# Designing a minibinder against a Tc1-like transposase DDE domain-containing protein

The target is a Tc1-like transposase DDE domain-containing protein from Osteoglossocephalai.

Target sequence: MEFEAEGAHHKFIFVDEAGFSLCKVRRRGRNIIGQRATVTVPGQRGANITMCAAISNDGVLCHIPTIGPYNTECLITFLDALKEILIPPEERGLLRPGMTLYVIIWDNVAFHHSRLVNEWFAAQPRIMMQFLPAYSPFLNPIEEFFSAWRWKVYDHRPYEQMPLLEAMNAGCLAIGAEDCQGWIRHARRYFPRCIARENIKCDVDENLWHNRQERMD

Starting binder sequence: SQYEVLKEMLENTDDIEYAKTVFMQFMKLSYAQKKGLLKKSIPNWNEVTEEEKKEFKKLYKKKLKELKKQQ

Co-folded model of the target and the binder:
């Protein structure tokens, strides 16, 4: 029941959305990025920005920042962009032996299984989704990606040395495949233990899969 | 047919996680067919009969048992 069996025939992709706002003052030698409780102060800081990103053992596959409210149309746009990266034009709509299957892994929130999102996945011959276990946000390696990414964005000194969106892009490009591999390996080490401690076994993997299929309805 | 492709993928793997992924994809497409969601986006999906669905589920259960014994 381990997701590590990633190989030439299937790949796991971790996706999430994170809000971003600048801190006015970056303290020297201190980590204040984790203090974003004031992101609820509209009108006092520039535009509200949401970064949607996908990481895998191949690195940062896709990242798209969005200014303003992040709605389902924005998410579908991101999924379409990710699909363009994963599946070459000549393979679109096809399923043949040897073709890779992709599993998008993200948290279980209503935004990730709205009607339009479910319909998007139902239409894909090679792309599916799987939800993380409830109350396990620290098992998603994308959380470590966003933490590292925020630091790299601040290090580019947005609005002092370059536009914010340029700094956000540079932050993503500065994250290598080795970083993603480390975060994914670390997260997978704890997945089975959390599941086992909550009395989840191999037979439950089959039941959990059936329940996820029903949720996609 | 895409059903026969998924069946071949399932039968030929010795990777238990890949077998689960193939089963996940089969169940997703079969359910979407039942709900009428497969209208525009999956060319060449042949409708899966109830007999074929039963056969695929039996193959998956057999394959899962076989691969668990190899652990």
């Amino acid at each position: 029941m381990e997701f590590e069996a990633e190989g030439a025939h299937h790949k796991f992709i971790f996706v999430d959305e994170a809000g971003f706002s600048l801190c006015k003052v970056r303290r020297r030698g201190r980590n204040i990025i984790g203090q974003r409780a004031t992101v609820t102060v509209p009108g006092q800081r520039g535009a509200n920005i949401t970064m949607c990103a996908a990481i895998s053992n191949d690195g940062v596959l896709c990242h798209i920042p969005t200014i303003g409210p992040y709605n389902t149309e924005c998410l579908i746009t991101f999924l379409d962009a990710l699909k363009e990266i994963l599946i070459p034009p000549e393979e679109r709509g096809l399923l043949r032996p040897g073709m890779t299957l992709y599993v998008i892994i993200w948290d279980n929130v209503a935004f990730h299984h709205s009607r339009l999102v479910n319909e998007w996945f139902a239409a894909q011959p090679r792309i599916m989704m799987q939800f993380l276990p409830a109350y396990s946000p620290f098992l998603n390696p994308i959380e470590e990606f966003f933490s590292a990414w925020r630091w790299k964005v601040y290090d580019h000194r947005p609005y002092e040395q370059m536009p914010l969106l340029e700094a956000m892009n540079a932050g993503c490009l500065a994250i290598g495949a080795e970083d993603c591999q480390g975060w994914i390996r670390h997260a997978r080490r704890y997945f089975p233990r959390c599941i086992a401690r909550e009395n989840i076994k191999c037979d439950v993997d089959e039941n959990l899969w059936h329940n996820r299929q029903e949720r996609m309805d | 047919s895409q059903y026969e492709v998924l069946k071949e993928m399932l039968e030929n793997t010795d990777d238990i996680e890949y077998a689960k992924t193939v089963f996940m994809q089969f169940m997703k497409l079969s359910y979407a067919q039942k709900k009428g969601l497969l209208k525009k986006s999956i060319p060449n999906w042949n409708e899966v009969t109830e007999e074929e669905k039963k056969e695929f589920k039996k193959l998956y259960k057999k394959k899962l048992k076989e691969l668990k014994k190899q652990q």

Every structure and binding outcome here is a prediction from a modelled interface, not a measurement.

## Variant 1

What happens when two binder loop residues change, Asp15 to Ile and Pro43 to Tyr?

Result: The variant scores below the starting design, which remains the running best. Asp15 only brushes target His10, as Pro43 does target Gly93. The variant cannot be placed reliably, so contacts do not explain the drop.

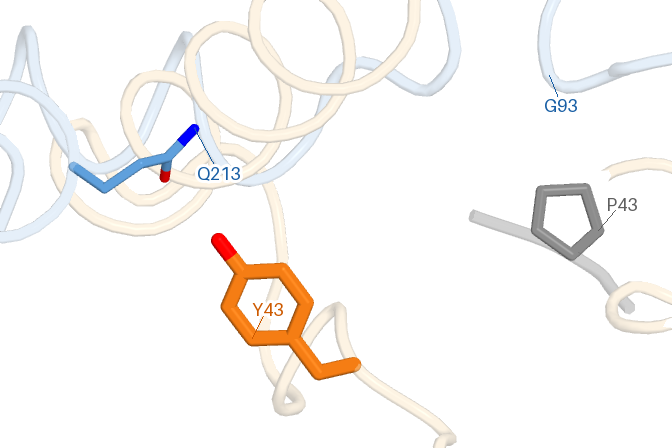
Pro43 to Tyr, overlaid on the earlier pose near target Gly93 and Gln213, with the old side chain gray, the new one orange and target residues blue. In every panel, a dashed line is a polar contact in that particular model; some don't hold up in repeat predictions, and the text doesn't count them.

## Variant 2

How do Glu17 to Leu and Thr21 to Trp fare in the binder's second helix?

Result: The pair scores below the running best and is dropped. Glu17 grazes target His10, while Thr21 rests against target His10, Leu101 and Met128. Tryptophan may be too bulky there, but the variant has no dependable pose and neither mutation is isolated.

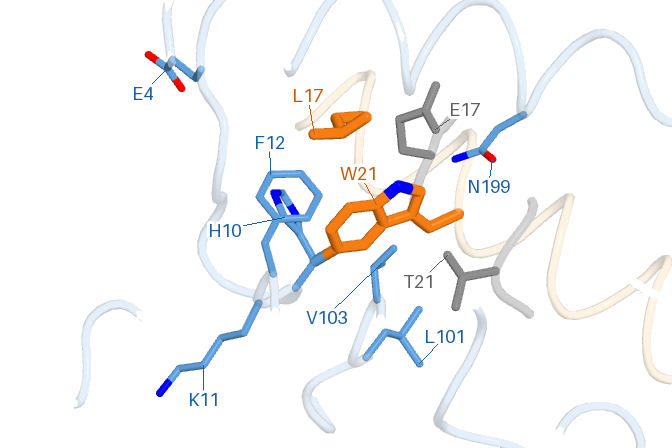
Thr21 to Trp and Glu17 to Leu, with target His10, Phe12, Leu101 and Val103.

## Variant 3

What follows from Phe23 to Tyr and Gln25 to Leu in the same helix?

Result: This variant scores far above the running best, and both mutations carry forward. Gln25 hydrogen-bonds to the target backbone at Gln124 and Pro125 and touches Met128. In a shifted pose, Leu25 instead lies against target Leu95, Leu101 and Met128, a hydrophobic patch that plausibly prefers leucine to a polar amide. Phe23 contacts target His210, whereas Tyr23 finds no lasting partner. Each mutation's share of the gain is unknown.

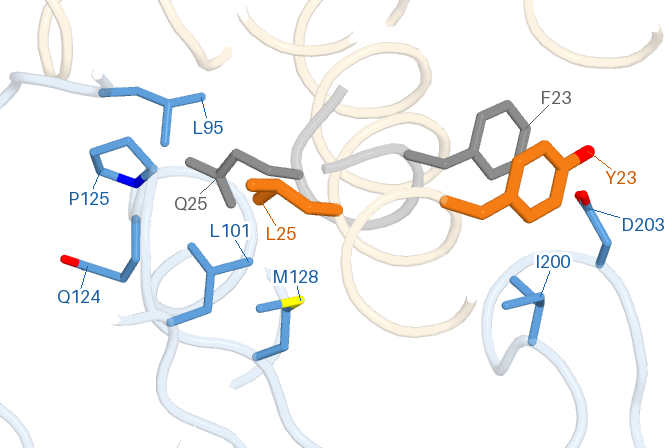
Gln25 to Leu and Phe23 to Tyr, with target Leu95, Leu101, Gln124, Pro125 and Met128.

## Variant 4

How does the binder respond to Met9 to Leu in its first helix and Tyr18 to Met in its second?

Result: It scores far below the running best, so neither mutation stays. Met9 covers target Leu95, Pro97 and Leu101, and Tyr18 meets target His9, His10 and Leu101. Methionine's reach or tyrosine's ring may matter, but the new pose is too uncertain to tell.

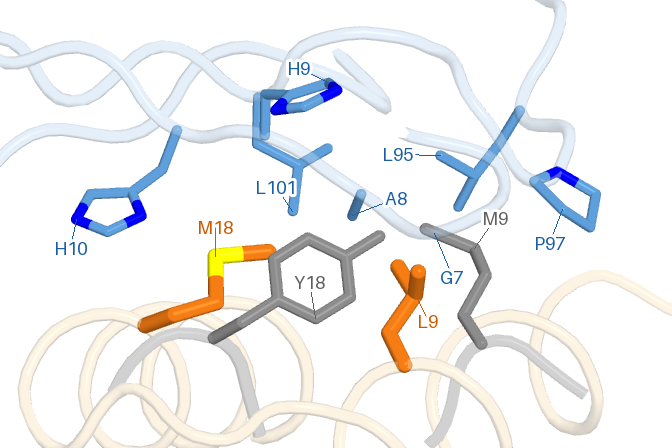
Tyr18 to Met and Met9 to Leu, with target His9, His10, Leu95, Pro97 and Leu101.

## Variant 5

What does Thr21 to Ile do alone in the binder's second helix?

Result: Scoring far above the running best, this variant replaces it. Thr21 touches target Leu101 and Met128; Ile21 keeps both and adds His10, Phe12 and Val103. Exchanging a hydroxyl for an ethyl group probably fills this largely nonpolar site better. As the pose adjusts, binder Glu17 gains a hydrogen bond to target His10 and contact with Phe12, and binder Lys28 reaches target Trp209.

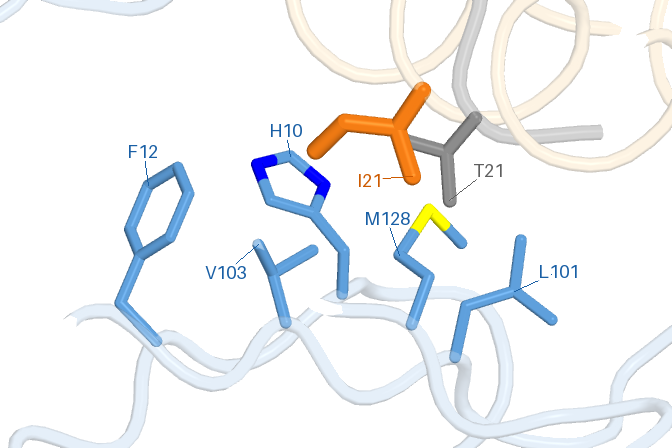
Thr21 to Ile among target His10, Phe12, Leu101, Val103 and Met128.

## Variant 6

What about Tyr18 to Leu and Ala32 to Asn, toward opposite ends of that helix?

Result: The variant scores below the running best and is set aside. Leu18 retains target His9 and His10 but trades Leu101 for Ala8. Asn32 touches target Ala122, as alanine does. The binder moves, separating its Met9 from target Leu95 and its Lys28 from target Phe121 and Trp209, so the cost may be partly indirect.

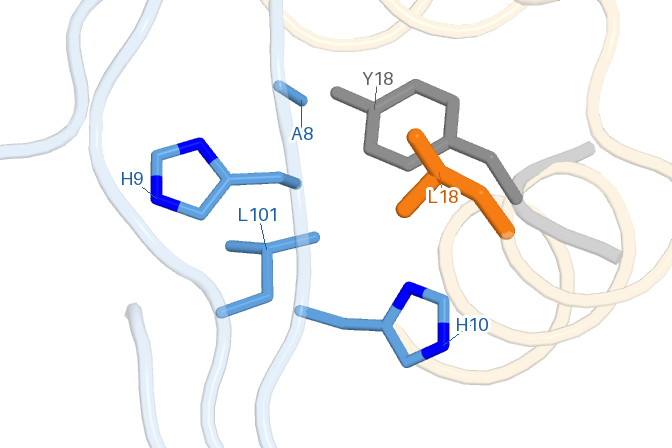
Tyr18 to Leu beside target Ala8, His9, His10 and Leu101.

## Variant 7

What comes of Leu6 to Ile in the binder's first helix and Lys28 to Arg in its second?

Result: Together they score far below the running best and are discarded. Ile6 still touches target Leu95, and Arg28 preserves lysine's hydrogen bonds to the target backbone at Phe121, Gln124 and Ile127. Its packing switches from target Phe121 and Trp209 to Met128, and binder Ala32 leaves target Ala122. The larger guanidinium group may displace the helix, though Ile6 could also contribute.

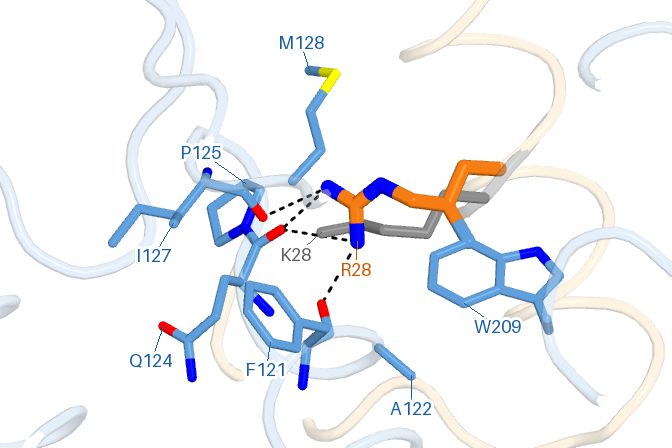
Lys28 to Arg, with target Phe121, Gln124, Ile127, Met128 and Trp209.

## Variant 8

How do Leu25 to Tyr and Tyr31 to Phe fare in the binder's second helix?

Result: They score below the running best, which stands. Tyr25 keeps leucine's contacts with target Leu101, Pro125 and Met128, adds Arg126 and Ile127, and hydrogen-bonds to the target backbone. Phe31 retains target Trp209. However, the pose changes, and binder Ile21 loses target Met128 while binder Lys28 loses target Phe121. Accommodating the ring at position 25 may cost more than its new contacts repay.

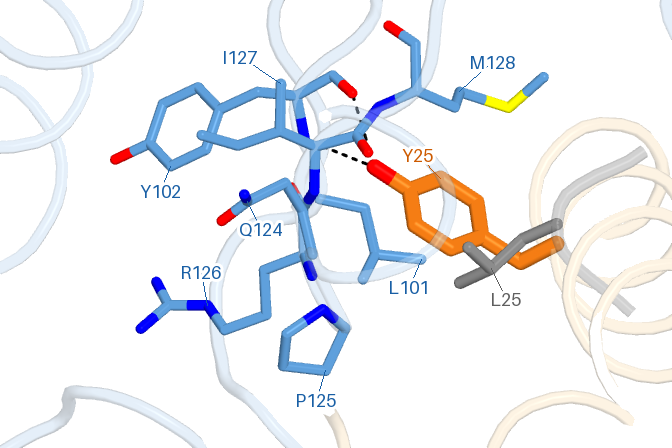
Leu25 to Tyr, with target Leu101, Tyr102, Pro125, Arg126, Ile127 and Met128.

## Variant 9

What is the effect of Lys57 to Arg in the binder's fourth helix?

Result: The variant scores about level with the running best and is not kept. Lys57 skims target Val204, and Arg57 makes no persistent contact, suggesting a peripheral position. Binder Lys28 loses its packing against target Phe121 without evident cost.

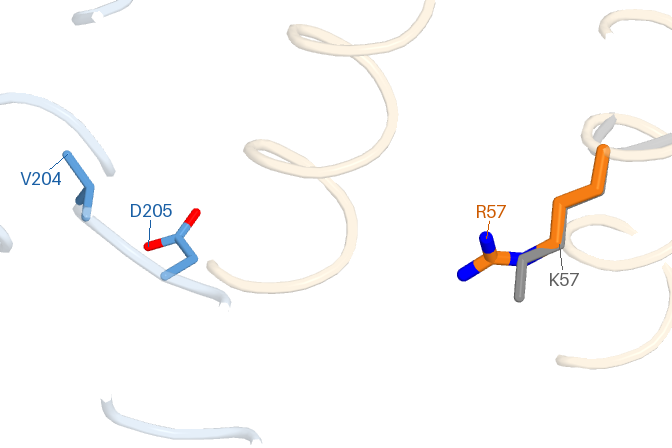
Lys57 to Arg near target Val204 and Asp205.

## Variant 10

Where does Leu37 to Ile, in the third helix, leave the binder?

Result: It scores roughly even with the running best, so Leu37 stays. Both isomers rest against target Glu119 and Ala122, which apparently tolerate either branching pattern. A shift brings binder Met24 onto target Leu208, with no clear benefit.

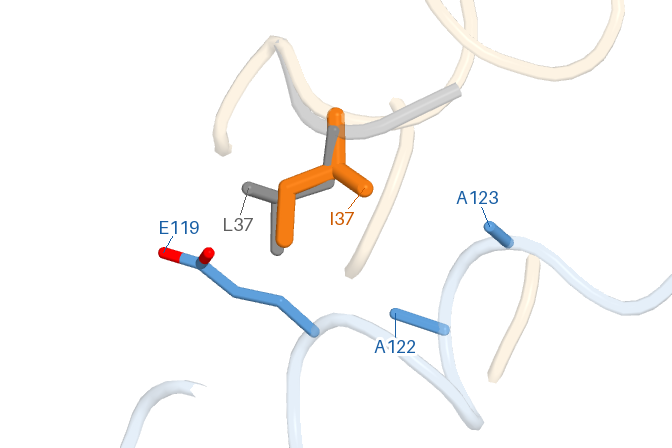
Leu37 to Ile near target Glu119, Ala122 and Ala123, with the old binder overlaid on the new pose.

## Variant 11

What happens with Ser41 to Tyr in the binder's third helix and Ile42 to Leu in the following loop?

Result: The pair scores above the running best and carries forward. Ser41 hardly reaches target Gly93, whereas Tyr41 lies against target Ala123. Ile42 contacts target Ala123 and Pro125; Leu42 keeps only Pro125, which binder Trp45 also meets in the altered pose. Fuller coverage of these small nonpolar residues may explain the joint gain.

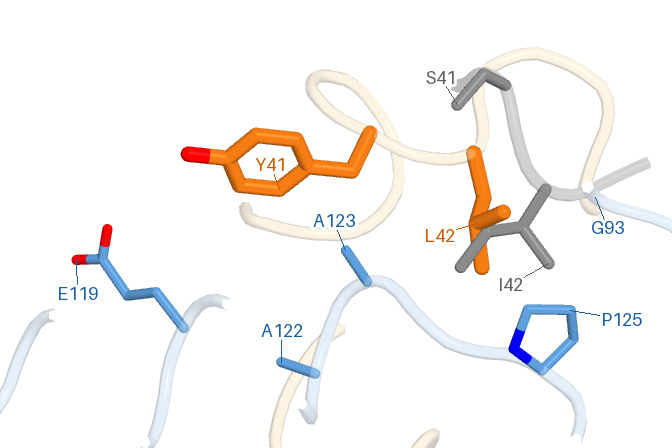
Ile42 to Leu and Ser41 to Tyr, with target Gly93, Ala123 and Pro125.

## Variant 12

What if two helical binder positions revert, Leu25 to Gln and Tyr41 to Ser?

Result: The reversion scores below the running best and is dropped. Gln25 regains its hydrogen bonds to the target backbone at Gln124 and Pro125 but gives up packing against Leu95, Leu101 and Pro125. Ser41 only grazes target Gly93 and Ala123. With the binder repositioned, its Met27, Lys28 and Trp45 also lose contacts. Nonpolar coverage seems worth more here than the recovered bonds.

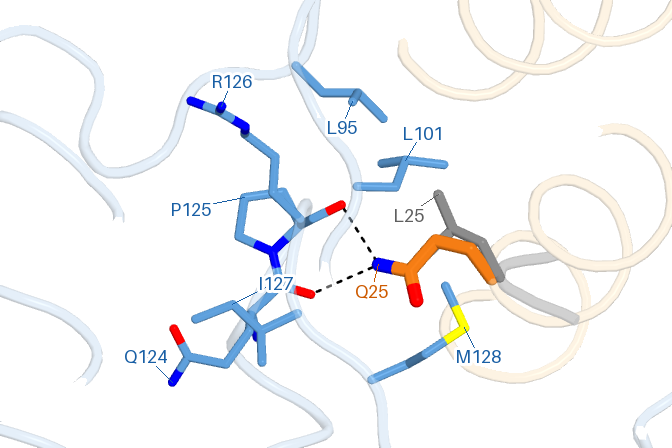
Leu25 to Gln, with target Leu95, Leu101, Gln124, Pro125 and Met128.

## Variant 13

How does Ile21 to Ser fare in the binder's second helix?

Result: It scores far below the running best, and Ile21 stays. Ser21 touches and hydrogen-bonds to target His10 but abandons Phe12, Leu101, Val103 and Met128. The pose moves, and binder Glu17 loses its hydrogen bond to target His10, contact with Phe12 and salt bridge with Arg188. Small, polar serine probably leaves the hydrophobic site unfilled.

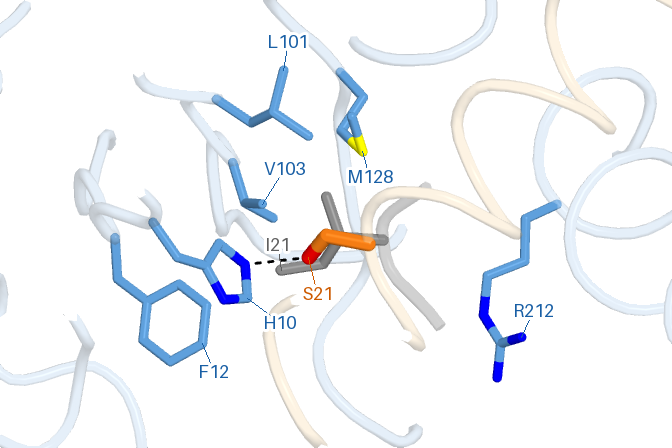
Ile21 to Ser among target His10, Phe12, Leu101, Val103 and Met128.

## Variant 14

What does Leu25 to Ile do one turn along that helix?

Result: The variant scores below the running best, which keeps leucine. Leu25 spans target Leu95, Leu101, Pro125 and Met128, while Ile25 reaches only Met128. Binder Ile21 also slips off target Met128, and binder Met27 off target Leu208. Branching nearer the backbone appears to fit this patch less well, despite similar hydrophobicity.

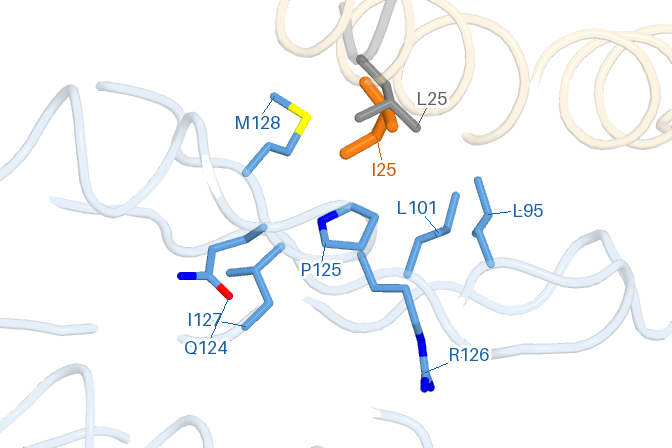
Leu25 to Ile, with target Leu95, Leu101, Pro125 and Met128.

## Variant 15

What follows from Asp15 to Ser in a binder loop and Glu17 to Pro early in the second helix?

Result: These mutations score below the running best and are not kept. Position 15 only brushes target His10 either way. Glu17 hydrogen-bonds to target His10, rests against His10 and Phe12, and forms a salt bridge with Arg188. In the shifted pose, short, uncharged Pro17 merely grazes that histidine, a likely source of the decline.

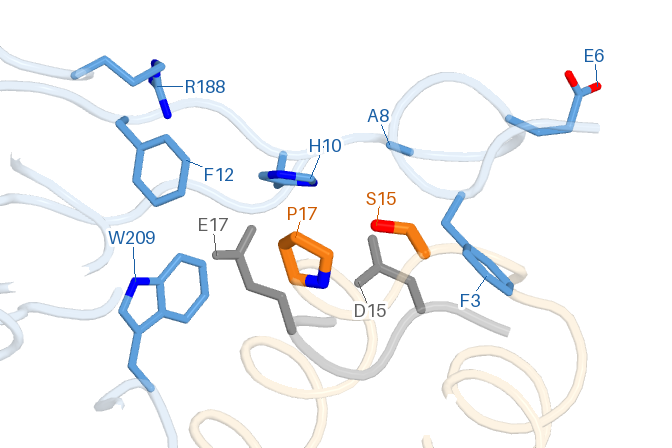
Glu17 to Pro and Asp15 to Ser, with target His10, Phe12 and Arg188.

## What this target wants from a binder

The overall best is variant 11, which scores far above the start and has a confidently predicted interface. It carries Thr21 to Ile, Phe23 to Tyr, Gln25 to Leu, Ser41 to Tyr and Ile42 to Leu.

Final binder sequence: SQYEVLKEMLENTDDIEYAKIVYMLFMKLSYAQKKGLLKKYLPNWNEVTEEEKKEFKKLYKKKLKELKKQQ

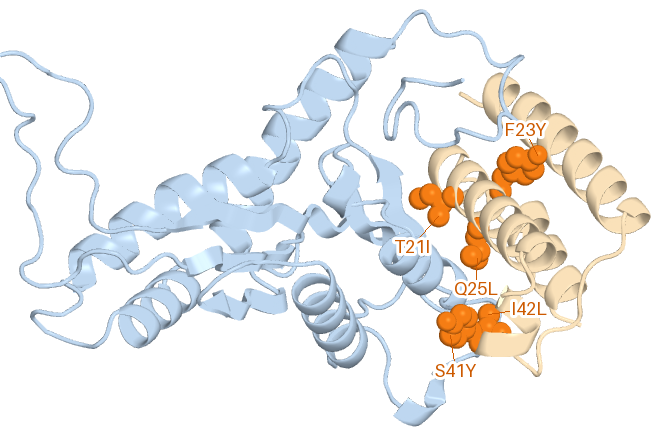
The whole final complex, with the target pale blue, the binder pale orange and side chains that differ from the start as orange spheres.

The predictions favor medium-sized hydrophobic side chains on the binder's second helix, facing target Leu101 and Met128. Single mutations support isoleucine at position 21, reaching target Phe12 and Val103, and leucine at 25, reaching target Leu95 and Pro125.

Paired mutations give less certain guidance around this core. They favor binder Glu17 beside target His10 and Arg188, aromatic Tyr18 against target His9 and His10, and Lys28 bonding to the target backbone. They also favor flexible, nonpolar binder Met9 over target Leu95 and Pro97, and binder Tyr41 with Leu42 over target Ala123 and Pro125. Binder positions 37 and 57 tolerate the conservative swaps tried.

The predictions disfavor small polar residues at binder position 21 and isoleucine at 25. More tentatively, they disfavor large rings at either position, glutamine at 25, proline at 17 and arginine at 28. Extra hydrogen bonds are not expected to improve binding when they come at the expense of the central hydrophobic packing.